Designing a minibinder against quinol monooxygenase YgiN

How can a small protein grip a surface that mixes greasy side chains, polar groups and an exposed strand edge? This site on quinol monooxygenase YgiN from Gallaecimonas pentaromativorans asks a binder to cover nonpolar patches while finding partners for the polar groups it buries.

Target sequence: MHEELAVVATIVAEQGFEAEVLAALKAVELKTQDEDGCLYYHLYRDSADSTRLVMLERWRDQAALDAHIAAAPFQALAQALEGKAQLQVTTLSREP

Starting 64-residue binder: QRRRRVAVIVLAKDEDPDYYNVLFFYRDERGNLWFERAARVPREEVEEVKRRARELGIEVIEVD

Folding the sequences together gives this model.
Amino acid sequence: MHEELAVVATIVAEQGFEAEVLAALKAVELKTQDEDGCLYYHLYRDSADSTRLVMLERWRDQAALDAHIAAAPFQALAQALEGKAQLQVTTLSREP
Amino acid sequence: QRRRRVAVIVLAKDEDPDYYNVLFFYRDERGNLWFERAARVPREEVEEVKRRARELGIEVIEVD
């Protein structure tokens, strides 16, 4: 049984906020690399839809993911995105 | 008829220990979470916020 989690976070900026939202995502990408239990955290742009940004993430376990969501880097991202972007989060368990 | 309702809240410590930041998410029909908003609440209100969230079936994420 594997406790590792994958996360797909999809971000679409409201019109006029694209650069600001991208900058906030790059900041959280950088700061999250050092968080305990962060195995992978990198930002991508959807090749078929340039308005759609995706953070692909891997976390050691649920506790590590919970800590990230409550930590200052993600908190700052959430505050920066409020009213300026849609943020959808899908959490995945590795299929045995 | 369909109503968006909060499904998960995250309690995050503020830089000021007298406050917490609460992040609100709703869950769509496929089970994905969508960030809705953040609010800053006084520390003394946090237990009431958690209690009300749990009464409403809202998941509470808090890290020690």

The site runs from a helical stretch of the target, Asp66 to Leu81, through loop residue Glu82 to a strand, Gln86 to Thr90. Residues numbered 66 or higher are the target's, and all mutations are in the binder. Each design is compared with its parent, the best design so far. All structures and binding outcomes are computed, not measured.

1. Problem: Asn32Ala and Ile61Met come together. Asn32, on binder strand 3, touches target Gln88 and hydrogen-bonds to Thr90; Ile61, on strand 4, touches Asp66. Claim: this design and the parent are predicted to bind about equally. True or false? Solution: False; predicted binding is far worse, with no reliable docking. Alanine cannot make the Thr90 bond, though either mutation could be responsible.

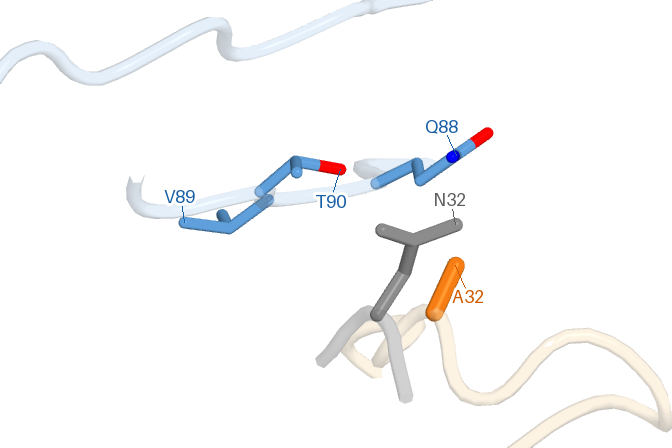
Asn32Ala near Gln88, Val89 and Thr90, with the old side chain gray, the new one orange and target residues blue. Each close-up shows one of several predicted models, with close polar atoms joined by dashes; the text goes by what most predictions agree on, which may be fewer bonds.

2. Problem: Ala12Arg and Asn21Tyr are paired. Ala12, on strand 1, rests against target Ala70 and Gln75; Asn21, on strand 2, grazes Gln75 and Gln79. Does this design outperform the parent in predicted binding? Solution: No, it underperforms badly and finds no dependable placement. Both replacements are larger and may crowd the helical surface.

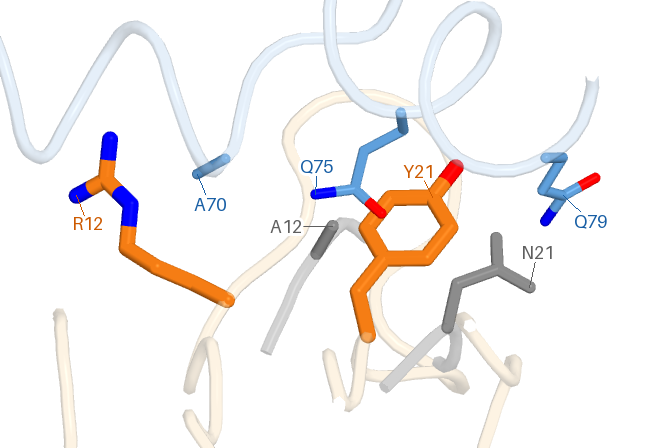
Asn21Tyr and Ala12Arg near Ala70, Gln75 and Gln79.

3. Problem: Ala12Phe accompanies Phe35Met. Ala12 meets target Ala70 and Gln75, while Phe35, on strand 3, contacts Ala78, Glu82 and Leu87 and pairs backbones with Leu87. Would the modelled grip loosen? Solution: Yes, greatly, and no convincing complex emerges. A ring may be too bulky at 12, or missed at 35, or both.

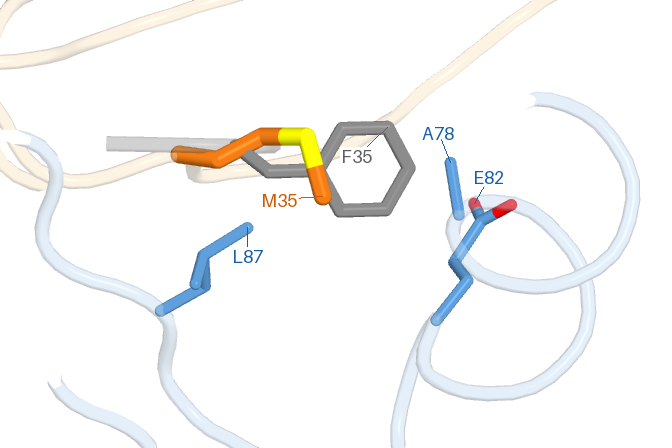
Phe35Met near Ala78, Glu82 and Leu87.

4. Problem: Val63Asn changes a loop residue lying against target Asp66, Ala67 and Ala70. Quick check on predicted binding: gain, loss or wash? Solution: Gain. Asn63 keeps only the Ala70 contact, so the contacts do not explain the improvement. This design becomes the parent.

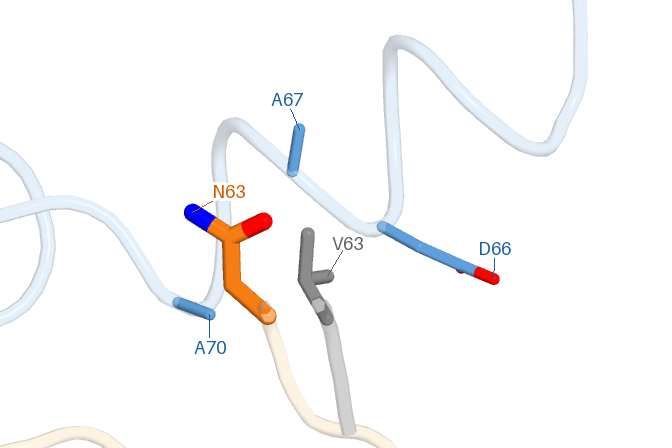
Val63Asn near Asp66, Ala67 and Ala70.

5. Problem: Leu23Lys comes with Arg37Ala. Leu23, on strand 2, sits against target Phe74 and Ala78; Arg37, on strand 3, only brushes Glu82. Is the pair deleterious to predicted binding? Solution: Yes, severely, leaving no trustworthy binding mode. Burying lysine's charge on a nonpolar patch is a plausible cause, although the shortened residue 37 may contribute.

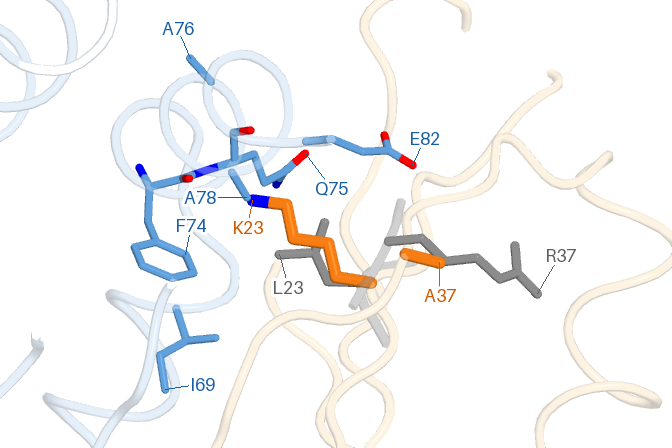
Leu23Lys and Arg37Ala laid onto the earlier design's pose, near Phe74, Ala78 and Glu82.

6. Problem: Phe35Tyr joins Ala38Leu on strand 3. Phe35 contacts target Ala78, Glu82 and Leu87, and the Ala38 backbone hydrogen-bonds to Glu82. True or false: the pair would favor binding in the model. Solution: False; it strongly disfavors it, and the binder's position becomes uncertain. Tyrosine's hydroxyl may be buried without a partner, but leucine's part cannot be separated out.

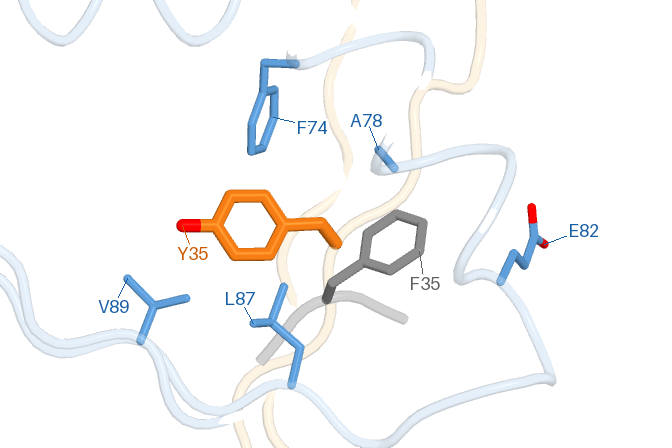
Phe35Tyr near Phe74, Ala78, Glu82, Leu87 and Val89.

7. Problem: Phe35Ala, on its own, removes the ring lying against target Ala78, Glu82 and Leu87. Claim: predicted binding is about equal to the parent's. True or false? Solution: False; it is far worse, with no credible docking. Alanine can still offer backbone hydrogen bonds, so the likely loss is the nonpolar bulk bridging the target's helix and strand.

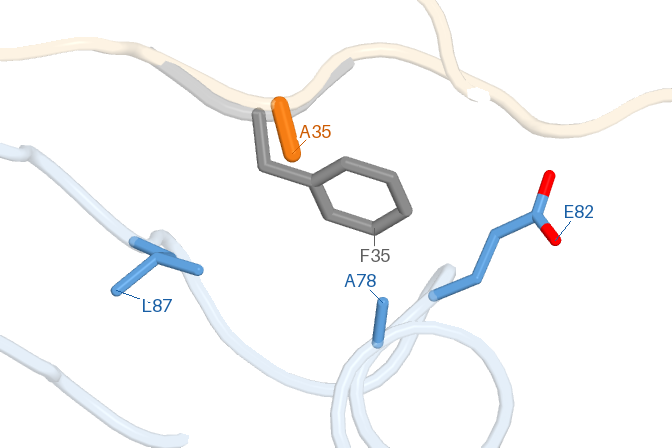
Phe35Ala laid onto the earlier design's pose, near Ala78, Glu82 and Leu87.

8. Problem: Leu23Arg alone replaces the side chain touching target Phe74 and Ala78. Is this design predicted to outperform the parent? Solution: No, it falls far behind and has no settled placement. The greasy patch probably cannot repay the cost of stripping water from a long, charged side chain, which also fits the lysine result in design 5.

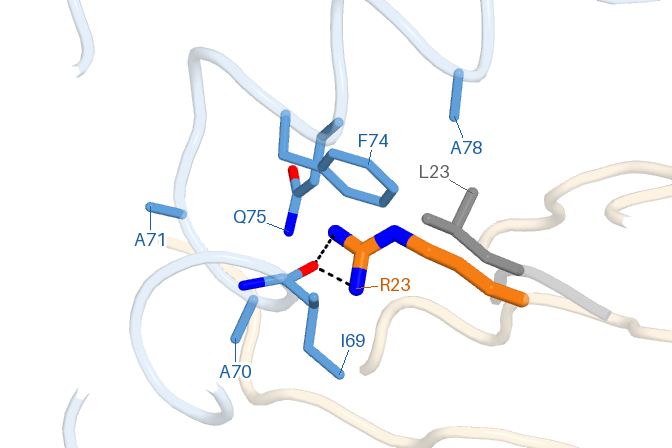
Leu23Arg near Ile69, Ala70, Phe74, Gln75 and Ala78.

9. Problem: Asn32Val replaces the amide that touches target Gln88 and hydrogen-bonds to Thr90. Would this design be expected to lose grip? Solution: Yes, its grip loosens. Val32 still touches Gln88 but has no polar group for Thr90, suggesting that the hydrogen bond matters.

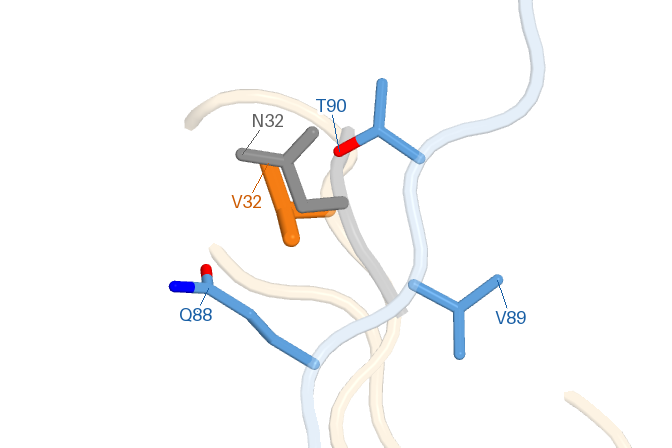
Asn32Val near Gln88, Val89 and Thr90.

10. Problem: Arg37Lys exchanges one positive side chain for another, where arginine just reaches target Glu82. Is the prediction a gain, a loss or a wash? Solution: A wash, so the parent stays. Lys37 makes the same glancing contact, and similar length and charge presumably suffice.

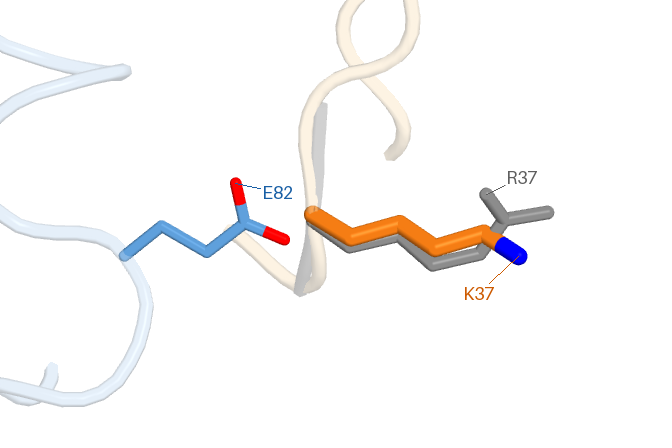
Arg37Lys near Glu82.

11. Problem: Ala12Ser is paired with Ala38Ile. Ala12 touches target Ala70 and Gln75, and Ala38 offers a backbone hydrogen bond to Glu82. Is the pair deleterious to computed binding? Solution: No, it is advantageous, and both mutations carry forward. The old contacts survive, Ser12 adds a hydrogen bond to Gln75, and Ile38 packs against Gln79 and Glu82. This comparison alone cannot say which addition helps.

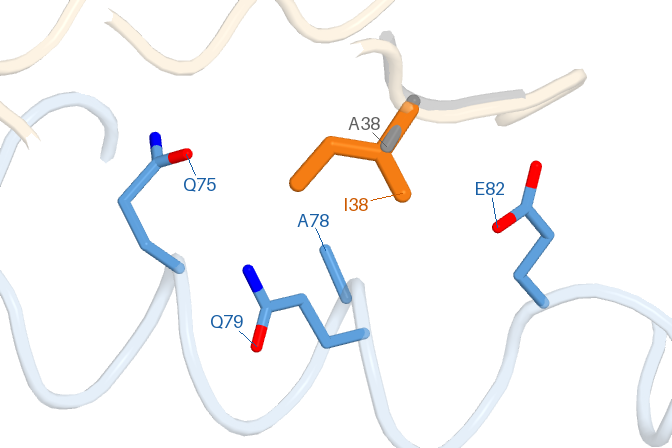
Ala38Ile near Gln75, Ala78, Gln79 and Glu82.

12. Problem: Asn63Val restores the original loop residue, where asparagine touches target Ala70. True or false: the model would favor this over the parent. Solution: False; predicted binding worsens. Val63 touches Asp66 and Ala70, and Ile38 reaches Ala78, but Ile38 loses its backbone bond to Glu82 and binder Phe25 leaves Phe74. A shift of the whole binder may outweigh the added contacts.

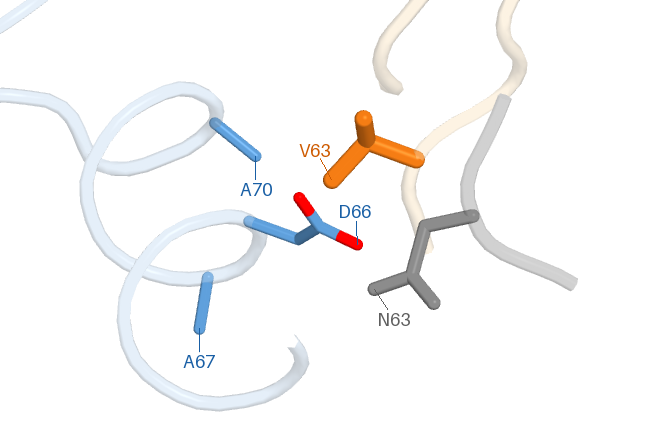
Asn63Val near Asp66, Ala67 and Ala70, with the old binder laid onto the new pose.

13. Problem: Ser12Ala removes a hydroxyl bonded to target Gln75, from a residue that also touches Ala70. Claim: predicted binding stays about equal. True or false? Solution: False; it improves, giving a new parent. Ala12 touches both neighbors without the bond. Ile38 trades its Glu82 interactions for Ala78, and Asn63 moves from Ala70 to Ala67. Serine's bond may not repay burying its hydroxyl. With alanine restored, Ala38Ile stands as the useful half of design 11.

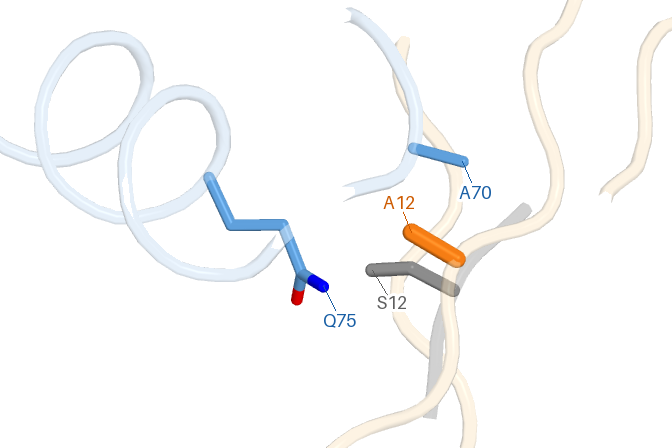
Ser12Ala near Ala70 and Gln75.

14. Problem: Arg37Gly removes a side chain that in this parent lies against target Glu82. Does the design outperform the parent in the model? Solution: No, it underperforms. Gly37 hardly reaches Glu82, although Ile38 regains its backbone bond there. Losing a positive charge near the glutamate may hurt, as may glycine's flexibility within a strand.

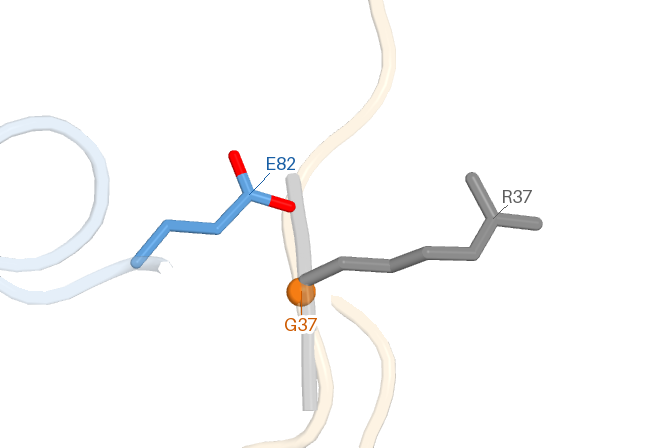
Arg37Gly near Glu82.

15. Problem: Asn32Phe puts a ring where the amide touches target Gln88 and bonds to Thr90. Would the predicted grip weaken? Solution: Yes. Phe32 keeps the Gln88 contact and binder Trp34 gains one with Leu87, but the Thr90 bond is gone. As with valine, nonpolar contact seems a poor substitute for it.

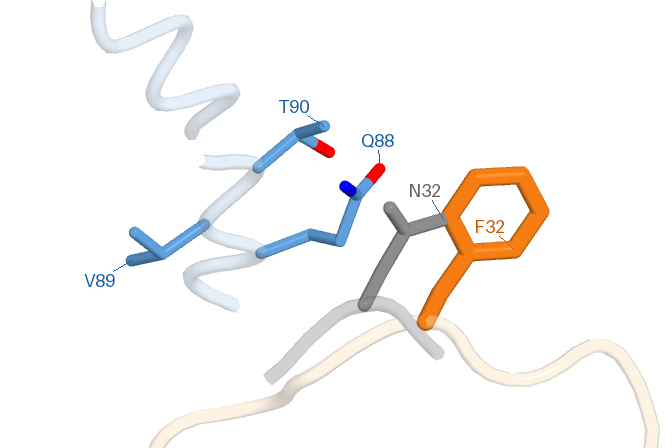
Asn32Phe near Gln88, Val89 and Thr90.

16. Problem: Leu33Gln alters a strand 3 residue whose backbone hydrogen-bonds to that of target Val89. In predicted binding, is it a gain, loss or wash? Solution: A large loss. The backbone bond persists, Phe25 gains contact with Ile69, and Asn63 with Ala70, so the contacts offer no explanation. Leucine may support the binder's own fold or shelter the strand pairing from water.

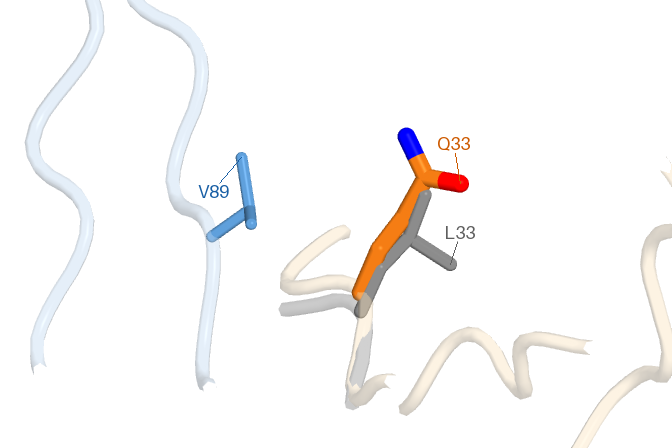
Leu33Gln near Val89.

17. Problem: Phe35Leu puts a smaller nonpolar side chain where the ring meets target Ala78, Glu82 and Leu87. Is it predicted to be deleterious? Solution: Yes. Leu35 holds Ala78 and Leu87, including the backbone bond, but misses Glu82. Arg37 also leaves Glu82, and binder Lys13 and Asn21 lose hydrogen bonds to Gln75. Ile38 regains its Glu82 interactions and Leu23 reaches Gln75, evidently without compensating. Leucine probably fills only part of the ring's space.

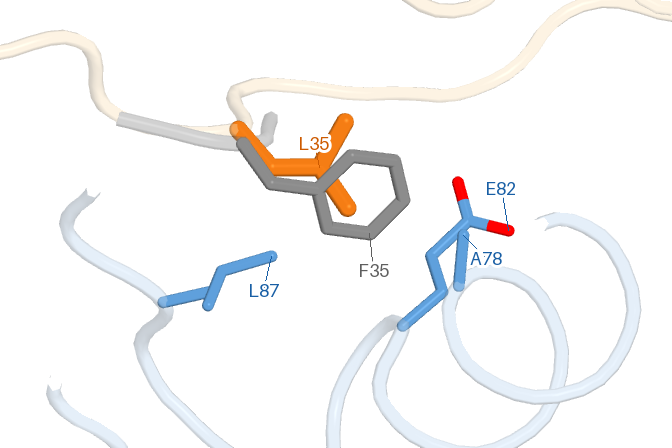
Phe35Leu near Ala78, Glu82 and Leu87.

18. Problem: Glu36Leu removes a negative charge from strand 3, at a position that scarcely meets target Glu82. True or false: it would favor predicted binding. Solution: False; binding is essentially unaffected, and the parent stays. Leu36 is just as marginal, so this side chain probably lies outside the interface.

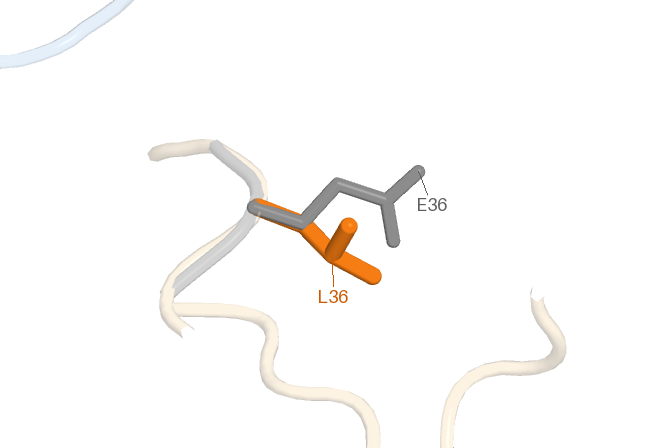
Glu36Leu, with no target residue close enough to be drawn.

19. Problem: Leu23Ile comes with Asn63Val. Leu23 touches target Phe74 and Ala78, and Asn63 touches Ala67. Claim: the design and the parent are predicted to bind about equally. True or false? Solution: False; the design binds better and is kept. Ile23 touches only Phe74, while Val63 covers Asp66, Ala67 and Ala70. Phe25 gains Ile69, Phe35 gains Leu81 and Ile38 gains Gln75. Isoleucine's branching may reseat the binder, but neither mutation earns sole credit: valine fared worse in design 12, under a different parent.

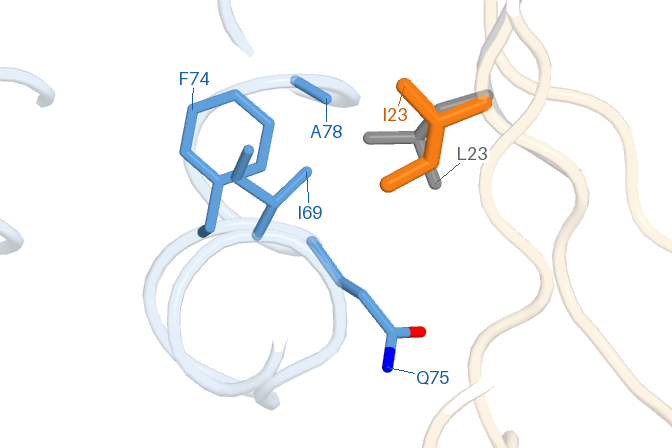
Leu23Ile near Ile69, Phe74, Gln75 and Ala78.

Design 19 is the best overall, with a confidently modelled interface and far better predicted binding than the start, from which it differs only by Leu23Ile and Ala38Ile.

Final binder: QRRRRVAVIVLAKDEDPDYYNVIFFYRDERGNLWFERIARVPREEVEEVKRRARELGIEVIEVD

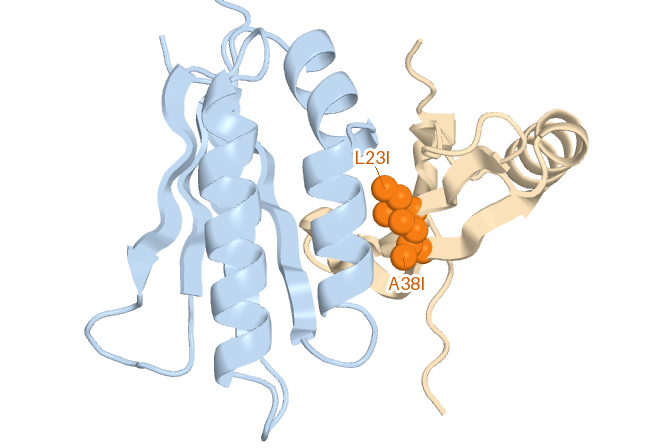
The final complex, with the target pale blue, the binder pale orange and side chains that differ from the start as orange spheres.

The predictions favor a binder that pairs with the target's strand and lays nonpolar side chains across its helices. Along the strand, binder residues 33 and 35 bond to the backbones of Val89 and Leu87. Leucine is preferred to glutamine at 33, Asn32 supplies the bond to Thr90, and Phe35 bridges to the helix better than leucine or alanine.

On the helices, the models favor small, nonpolar Ala12 against Ala70 and Gln75, an aliphatic residue at 23 against Phe74, and Ile38 over Gln75, Ala78 and Gln79. Arginine or lysine suits position 37 near Glu82, position 36 tolerates leucine, and the choice between valine and asparagine at 63 appears to depend on the rest of the binder.

The predictions argue against charge at 23, nonpolar replacements at 32, shrinking 35 and glycine at 37. Bulk at 12 is suspect too, though it appears only alongside other mutations.